User: The target is a PadR-like family transcriptional regulator from Halobacteria.

Target sequence: MSKWLHSGRRRDVCALLYEAGSLRAQQLKNRITSHYNERIDPQSFHAMLTALEESGHVESRTEGIADVYRLTDAGVSALLDHYDWLSERIEGGSERIEGEKEDGAKSGSGDGSNA

Starting minibinder: SLYLISQLKPGMSGKEAAAIVNAFIAGIKYTIEKFKDNPKLKEQVANLELGIDKLNLIIEGYKDEPKLTKSEIMEYKEQMRKVARVIREAYALA

Here is the predicted structure of the unmutated complex.
Amino acid sequence: MSKWLHSGRRRDVCALLYEAGSLRAQQLKNRITSHYNERIDPQSFHAMLTALEESGHVESRTEGIADVYRLTDAGVSALLDHYDWLSERIEGGSERIEGEKEDGAKSGSGDGSNA
Amino acid sequence: SLYLISQLKPGMSGKEAAAIVNAFIAGIKYTIEKFKDNPKLKEQVANLELGIDKLNLIIEGYKDEPKLTKSEIMEYKEQMRKVARVIREAYALA
């Protein structure tokens, strides 16, 4: 599985799907638009959904005249792995700000929040 | 139905497009009222209600935009065509 979560929009789409369980395409688009307070071109939005399906992170089903999107198991794993990685970076940064004033003064193996 | 779809043109404002789409939604509501008590058409009525919800979401996204792009107009048209097919199906089955 390639590094599909390198796009901020793809990550945010996956986060919204994880939170909701599933969303219809227009619901998802409106939530992304609301999150960024900026409209997204419909063709670009659908291309992103297609890319997420092709990478195996998102799947869709037709329900009547709507397409409903959800994360696959691989999509859940990729999202949570990214969340874990990001959390470690933020915790390391917070520890530096709270406890460290001088580089080199802190020789601790303790600056290893990196997983 | 097809006439209202053809009225949507790239470059029109979100408000102009919303007026056309709201007229289309009124037609959907009329069809729902006509068929809501027909047990053979439960699926069609549900899809028409879903169609209204989808079109209202698009209206909310674009209503304040001074000028809609070609792709945004096609987004409306695609959804309206899907609904138009459900309307035709409902009349054929009734």

Every structure and binding outcome here is a computed prediction, not a measurement.

The first trial is Tyr62Asp, in the binder's helix 3, where the tyrosine hydrogen-bonds to target Lys29. Is binding enhanced?

Advisor: No, predicted binding is diminished, and the variant has no reliable placement on the target. Aspartate complements lysine in charge, but may be too short to replace the tyrosine.

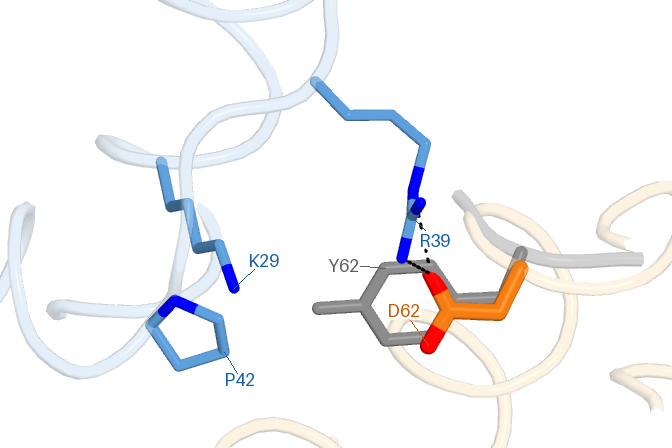
Tyr62Asp, with the old side chain gray, the new one orange, and target Lys29, Arg39 and Pro42 blue. Each close-up shows one of several predicted models, with close polar atoms joined by dashes; only those that persist from model to model count as bonds in the text.

User: Binder Thr69 lies in a loop, with no consistent target contact. Does Thr69Ser make the binder stick better?

Advisor: No, it is predicted to make binding worse, and the bound arrangement becomes uncertain. The contacts do not explain why.

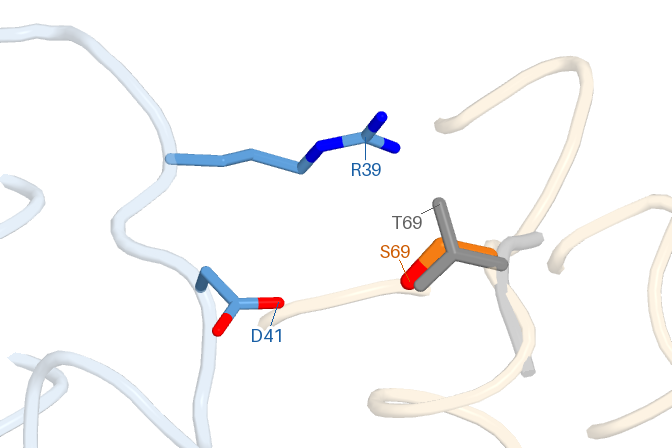
Thr69Ser near target Arg39 and Asp41.

User: Binder Leu50, in helix 3, rests against target Arg24, Ile65 and Ala66. How would you describe the impact of Leu50Met?

Advisor: Negative, the prediction says. Methionine keeps target Ile65 and Ala66 but trades Arg24 for Glu63. Branched leucine may fit this patch better than a flexible chain.

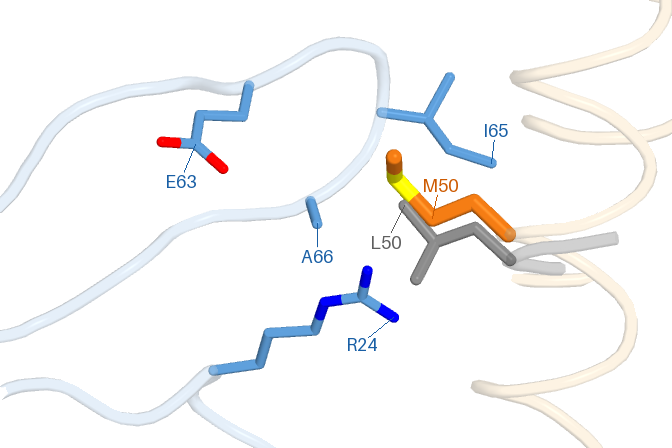
Leu50Met with target Arg24, Glu63, Ile65 and Ala66.

User: Binder Asp53 in helix 3 grazes target Arg24, and binder Val83 in helix 4 grazes target Ile65. Label Asp53Glu+Val83Ala as gain, loss or neutral.

Advisor: A large predicted loss, with no dependable binding geometry. Alanine might weaken helix 4's packing, but this trial cannot separate the mutations.

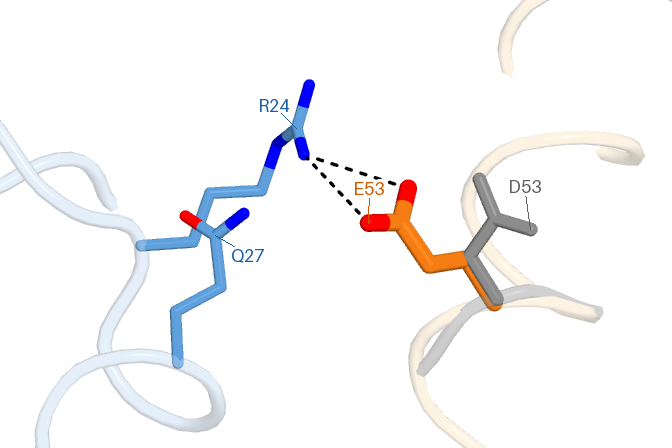
Asp53Glu beside target Arg24 and Gln27.

User: Binder Asn47, in helix 3, lies against target Gly64 and Ile65 and hydrogen-bonds to the latter's backbone. Rate Asn47Trp.

Advisor: Very harmful, by prediction, and no convincing complex emerges. The bulky ring probably cannot reproduce asparagine's close fit to this target loop.

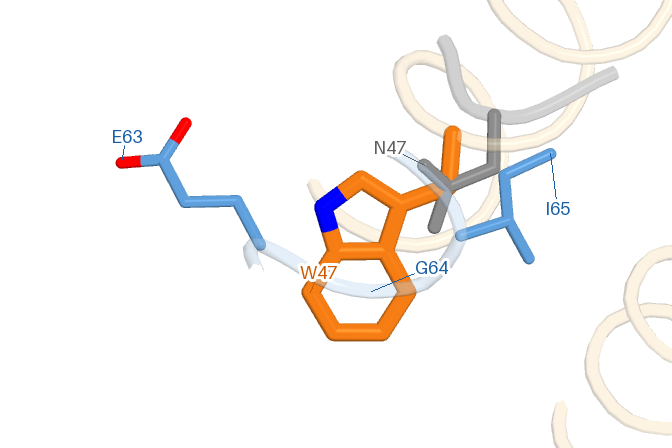
Asn47Trp with target Glu63, Gly64 and Ile65.

User: Binder Glu65, in a loop, leans on target Arg39 and forms a salt bridge with it. Would Glu65Asp tighten or loosen the grip?

Advisor: It is expected to loosen it sharply, leaving the binder's placement unresolved. The shorter side chain may hold its charge in an awkward spot or alter the loop's shape.

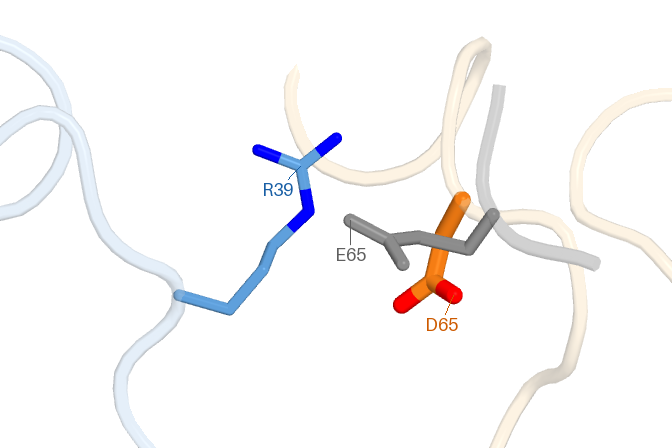
Glu65Asp beside target Arg39.

User: Asn47Leu replaces the binder asparagine that meets target Gly64 and bonds to the Ile65 backbone. Is binding enhanced?

Advisor: No, predicted binding is greatly diminished, with no trustworthy arrangement. Leucine is similar in size, but its side chain cannot hydrogen-bond, which suggests the amide matters. The starting sequence is still the best design so far.

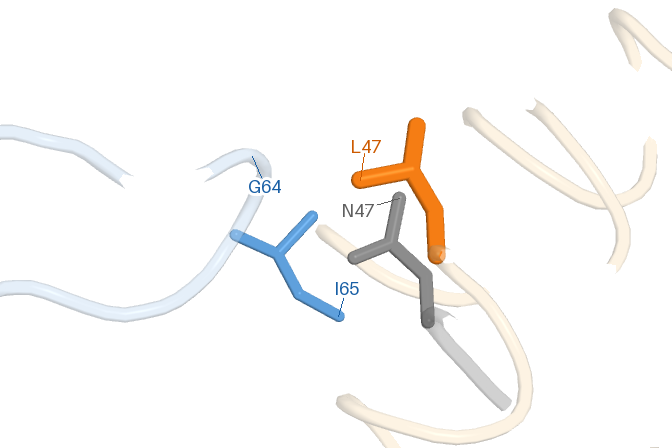
Asn47Leu with target Gly64 and Ile65.

User: Binder Gly61, in helix 3, makes no lasting target contact. Does Gly61Asp make the binder stick better?

Advisor: Yes, it improves predicted binding and becomes the best design so far. The aspartate forms a salt bridge with target Lys29, hydrogen-bonds to Asn30 and touches Thr33. Elsewhere, hydrogen bonds appear between binder Lys67's backbone and target Arg39, and between binder Glu75 and target Gln26, while binder Leu57's backbone loses its bond to target Asn30. The acid probably helps by reaching polar groups that glycine cannot.

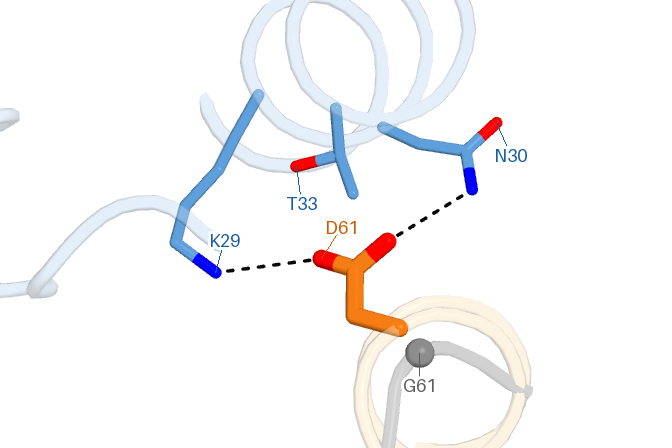
Gly61Asp with target Lys29, Asn30 and Thr33.

User: In that design, binder Glu65 pairs with target Arg39, and binder Lys82 in helix 4 brushes target Ile65. What is the impact of Glu65Ala+Lys82Ala?

Advisor: Positive, as modelled, so both mutations join the best design so far. Binder Ala65 still rests on target Arg39 without the salt bridge, binder Ala82 has no stable contact, and binder Glu72 loses its packing against that arginine. These contacts do not explain the gain, and neither mutation can be credited alone. The bridge appears dispensable here, so Glu65Asp's problem may be aspartate itself.

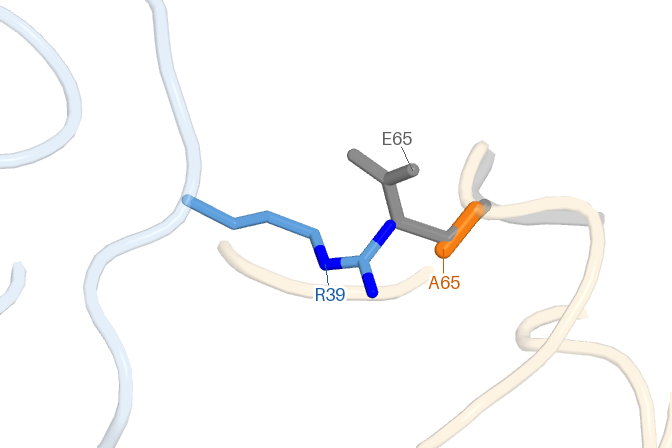
Glu65Ala beside target Arg39.

User: Binder Glu75, in helix 4, hydrogen-bonds to target Gln26, forms a salt bridge with Lys29 and sits against Pro42. Is Glu75Arg a gain, a loss or neutral?

Advisor: A large computed loss, without a credible bound structure. The reversed charge probably repels target Lys29.

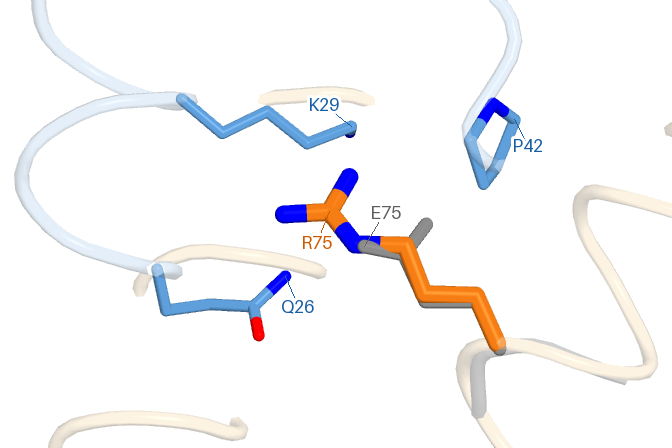
Glu75Arg overlaid on the earlier design's pose, with target Gln26, Lys29 and Pro42.

User: Binder Ile58 in helix 3 touches target Gln26, while binder Glu75 engages target Gln26, Lys29 and Pro42. Rate Ile58Met+Glu75Pro.

Advisor: Very harmful in the prediction, which finds no settled placement. Proline removes the acid and probably distorts helix 4, though methionine may contribute too.

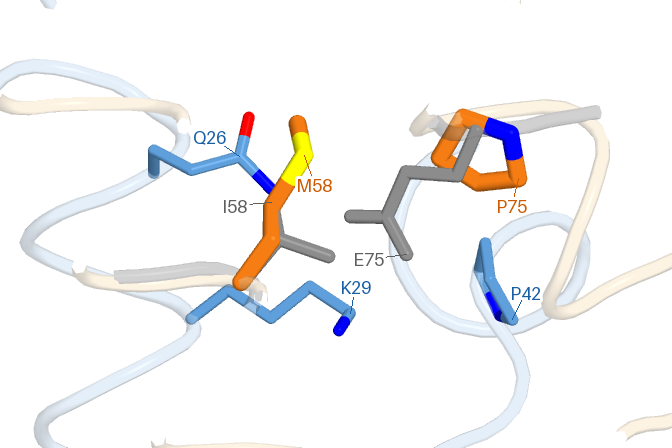
Ile58Met+Glu75Pro overlaid on the earlier design's pose, with target Gln26, Lys29 and Pro42.

User: In helix 3, binder Glu60 skims target Asn30, and binder Asp61 engages target Lys29, Asn30 and Thr33. Would Glu60Ala+Asp61Gly tighten or loosen the grip?

Advisor: Loosen it greatly, by prediction. Binder Ala60 has no regular contact, and Gly61 only brushes target Arg39. Binder Glu75 loses its hydrogen bond to target Gln26, while binder Leu57 regains its backbone bond to target Asn30. This largely undoes the Gly61Asp changes, so the missing aspartate is the likelier cause, although Glu60Ala may share the blame.

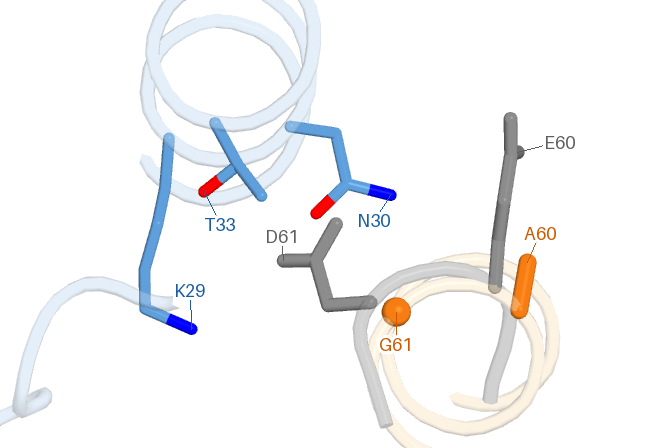
Glu60Ala+Asp61Gly with target Lys29, Asn30 and Thr33.

User: Binder Asn47 holds the target's Gly64 and Ile65 loop, and binder Gly51, also in helix 3, just reaches that isoleucine. Does Asn47Glu+Gly51Arg enhance binding?

Advisor: No, computed binding is greatly diminished, and the complex is poorly defined. Glutamate lacks the amide's hydrogen-bond donor, and arginine may crowd the loop. Either could be responsible.

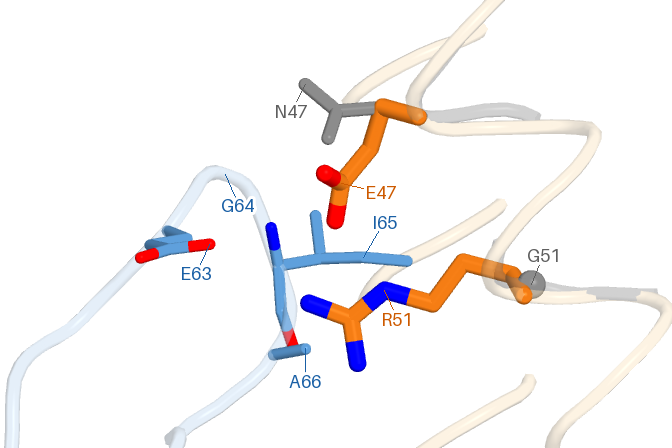
Asn47Glu+Gly51Arg overlaid on the earlier design's pose, with target Glu63, Gly64, Ile65 and Ala66.

User: In the best design so far, binder Asp53 forms a salt bridge with target Arg24. Does Asp53Glu alone make it stick better?

Advisor: No, predicted binding stays roughly where it is, and the mutation is not kept. Glutamate preserves the bridge and adds a hydrogen bond to target Gln27, so either acid seems to serve. That points to Val83Ala in the earlier paired loss, though the surrounding design differs.

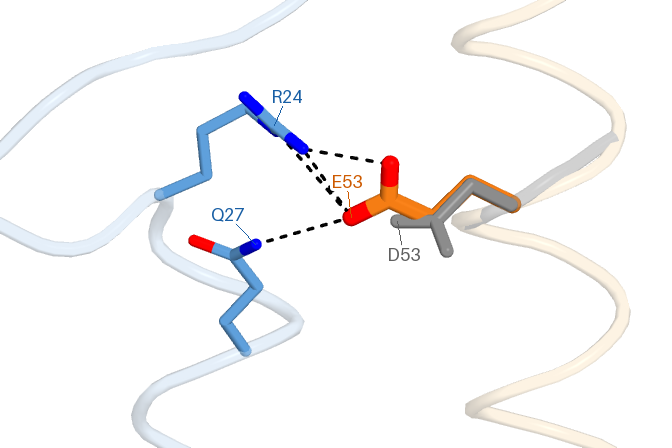
Asp53Glu with target Arg24 and Gln27.

User: Binder Ile58 rests on target Gln26. Binder Ser71, in helix 4, hydrogen-bonds to target Asp41 and touches Gln43. How would you describe the impact of Ile58Val+Ser71Asn?

Advisor: Strongly negative, as predicted, with no reliable docking arrangement. Valine may lose packing and asparagine may be too large for serine's place, but their effects are not separated.

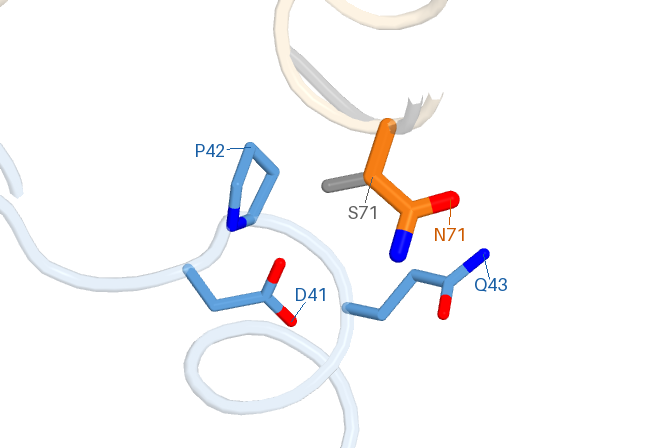
Ser71Asn overlaid on the earlier design's pose, with target Asp41, Pro42 and Gln43.

User: Binder Glu72, in helix 4, has a salt bridge to target Arg39 and lies against Pro42. Label Glu72Lys as gain, loss or neutral.

Advisor: A large predicted loss, and the binder's position becomes uncertain. Lysine probably turns attraction to target Arg39 into repulsion.

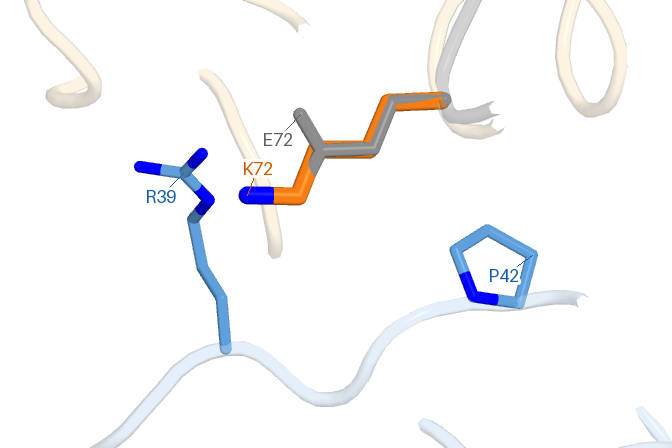
Glu72Lys overlaid on the earlier design's pose, with target Arg39 and Pro42.

User: Binder Glu60 lightly touches target Asn30, and binder Gln79 in helix 4 skims target Gln26. Rate Glu60His+Gln79Ile.

Advisor: Neutral, by prediction, so neither is carried forward. Both new residues keep those faint contacts, suggesting tolerant edge positions. Binder Asp61 loses its salt bridge to target Lys29, so its value may not rest on that bridge alone.

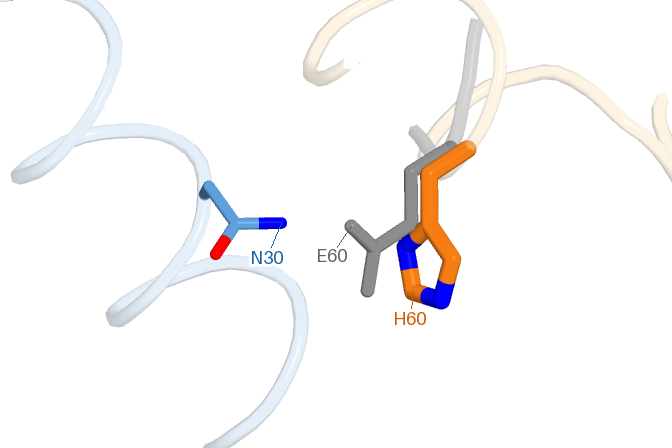
Glu60His beside target Asn30.

User: Binder Lys54, in helix 3, lies against target Gln26 and hydrogen-bonds to the backbone of target Ile65. Would Lys54Glu tighten or loosen the grip?

Advisor: It is predicted to tighten it, and the mutation joins the best design so far. Glutamate gives up the backbone bond but sits against target Arg24 and Gln26, forming a salt bridge with the arginine. Replacing a like charge with an opposite one there probably outweighs the lost bond.

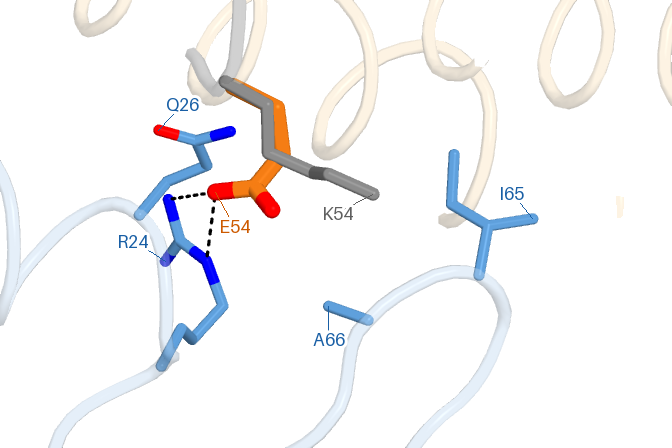
Lys54Glu with target Arg24, Gln26, Ile65 and Ala66.

User: Binder Ala82, in helix 4, now grazes target Ile65. Is binding enhanced by Ala82Val?

Advisor: No, predicted binding is essentially unaltered, and alanine stays. Valine settles against target Ile65, but this extra hydrophobic contact apparently adds little.

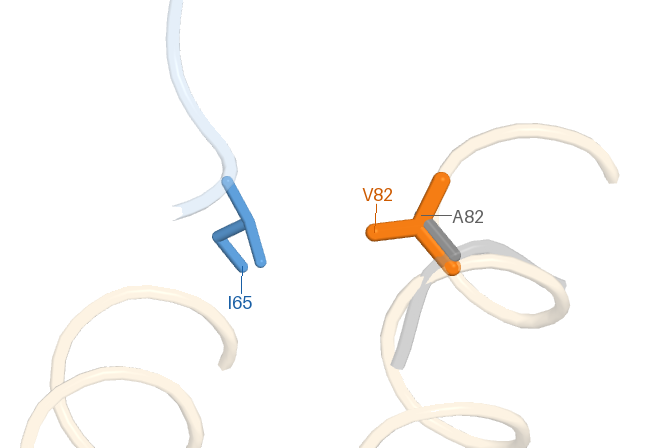
Ala82Val beside target Ile65.

User: Which design is best overall?

Advisor: The one carrying Lys54Glu+Gly61Asp+Glu65Ala+Lys82Ala. It is predicted to bind far better than the start, with a confidently modelled interface.

Final sequence: SLYLISQLKPGMSGKEAAAIVNAFIAGIKYTIEKFKDNPKLKEQVANLELGIDELNLIIEDYKDAPKLTKSEIMEYKEQMRAVARVIREAYALA

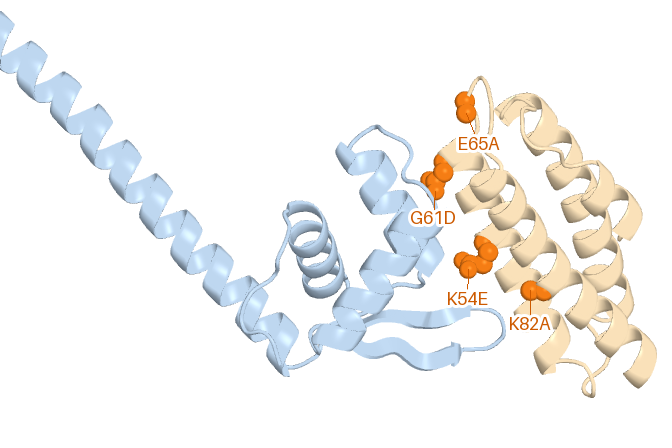
The final complex, with the target pale blue, the binder pale orange, and side chains that differ from the start as orange spheres.

User: What does this target want from a binder?

Advisor: The predictions favor acids on helices 3 and 4 facing the target's basic residues: binder Glu54 at target Arg24, binder Asp61 and Glu75 at target Lys29, and binder Glu72 at target Arg39.

They also favor close fits: the small amide of binder Asn47 and the branched chain of Leu50 at the target's Ile65 loop, and the long reach of binder Tyr62 to target Lys29. Hydrophobic Ile58 and small, polar Ser71 look worth keeping in the binder, as does Val83, though each is changed only in paired trials. Alanine is accommodated at binder positions 65 and 82, and either acid at 53.

The predictions disfavor positive charges at binder positions 72 and 75, bulky or hydrophobic replacements at 47, aspartate at 62 or 65, serine at 69, and probably proline within helix 4.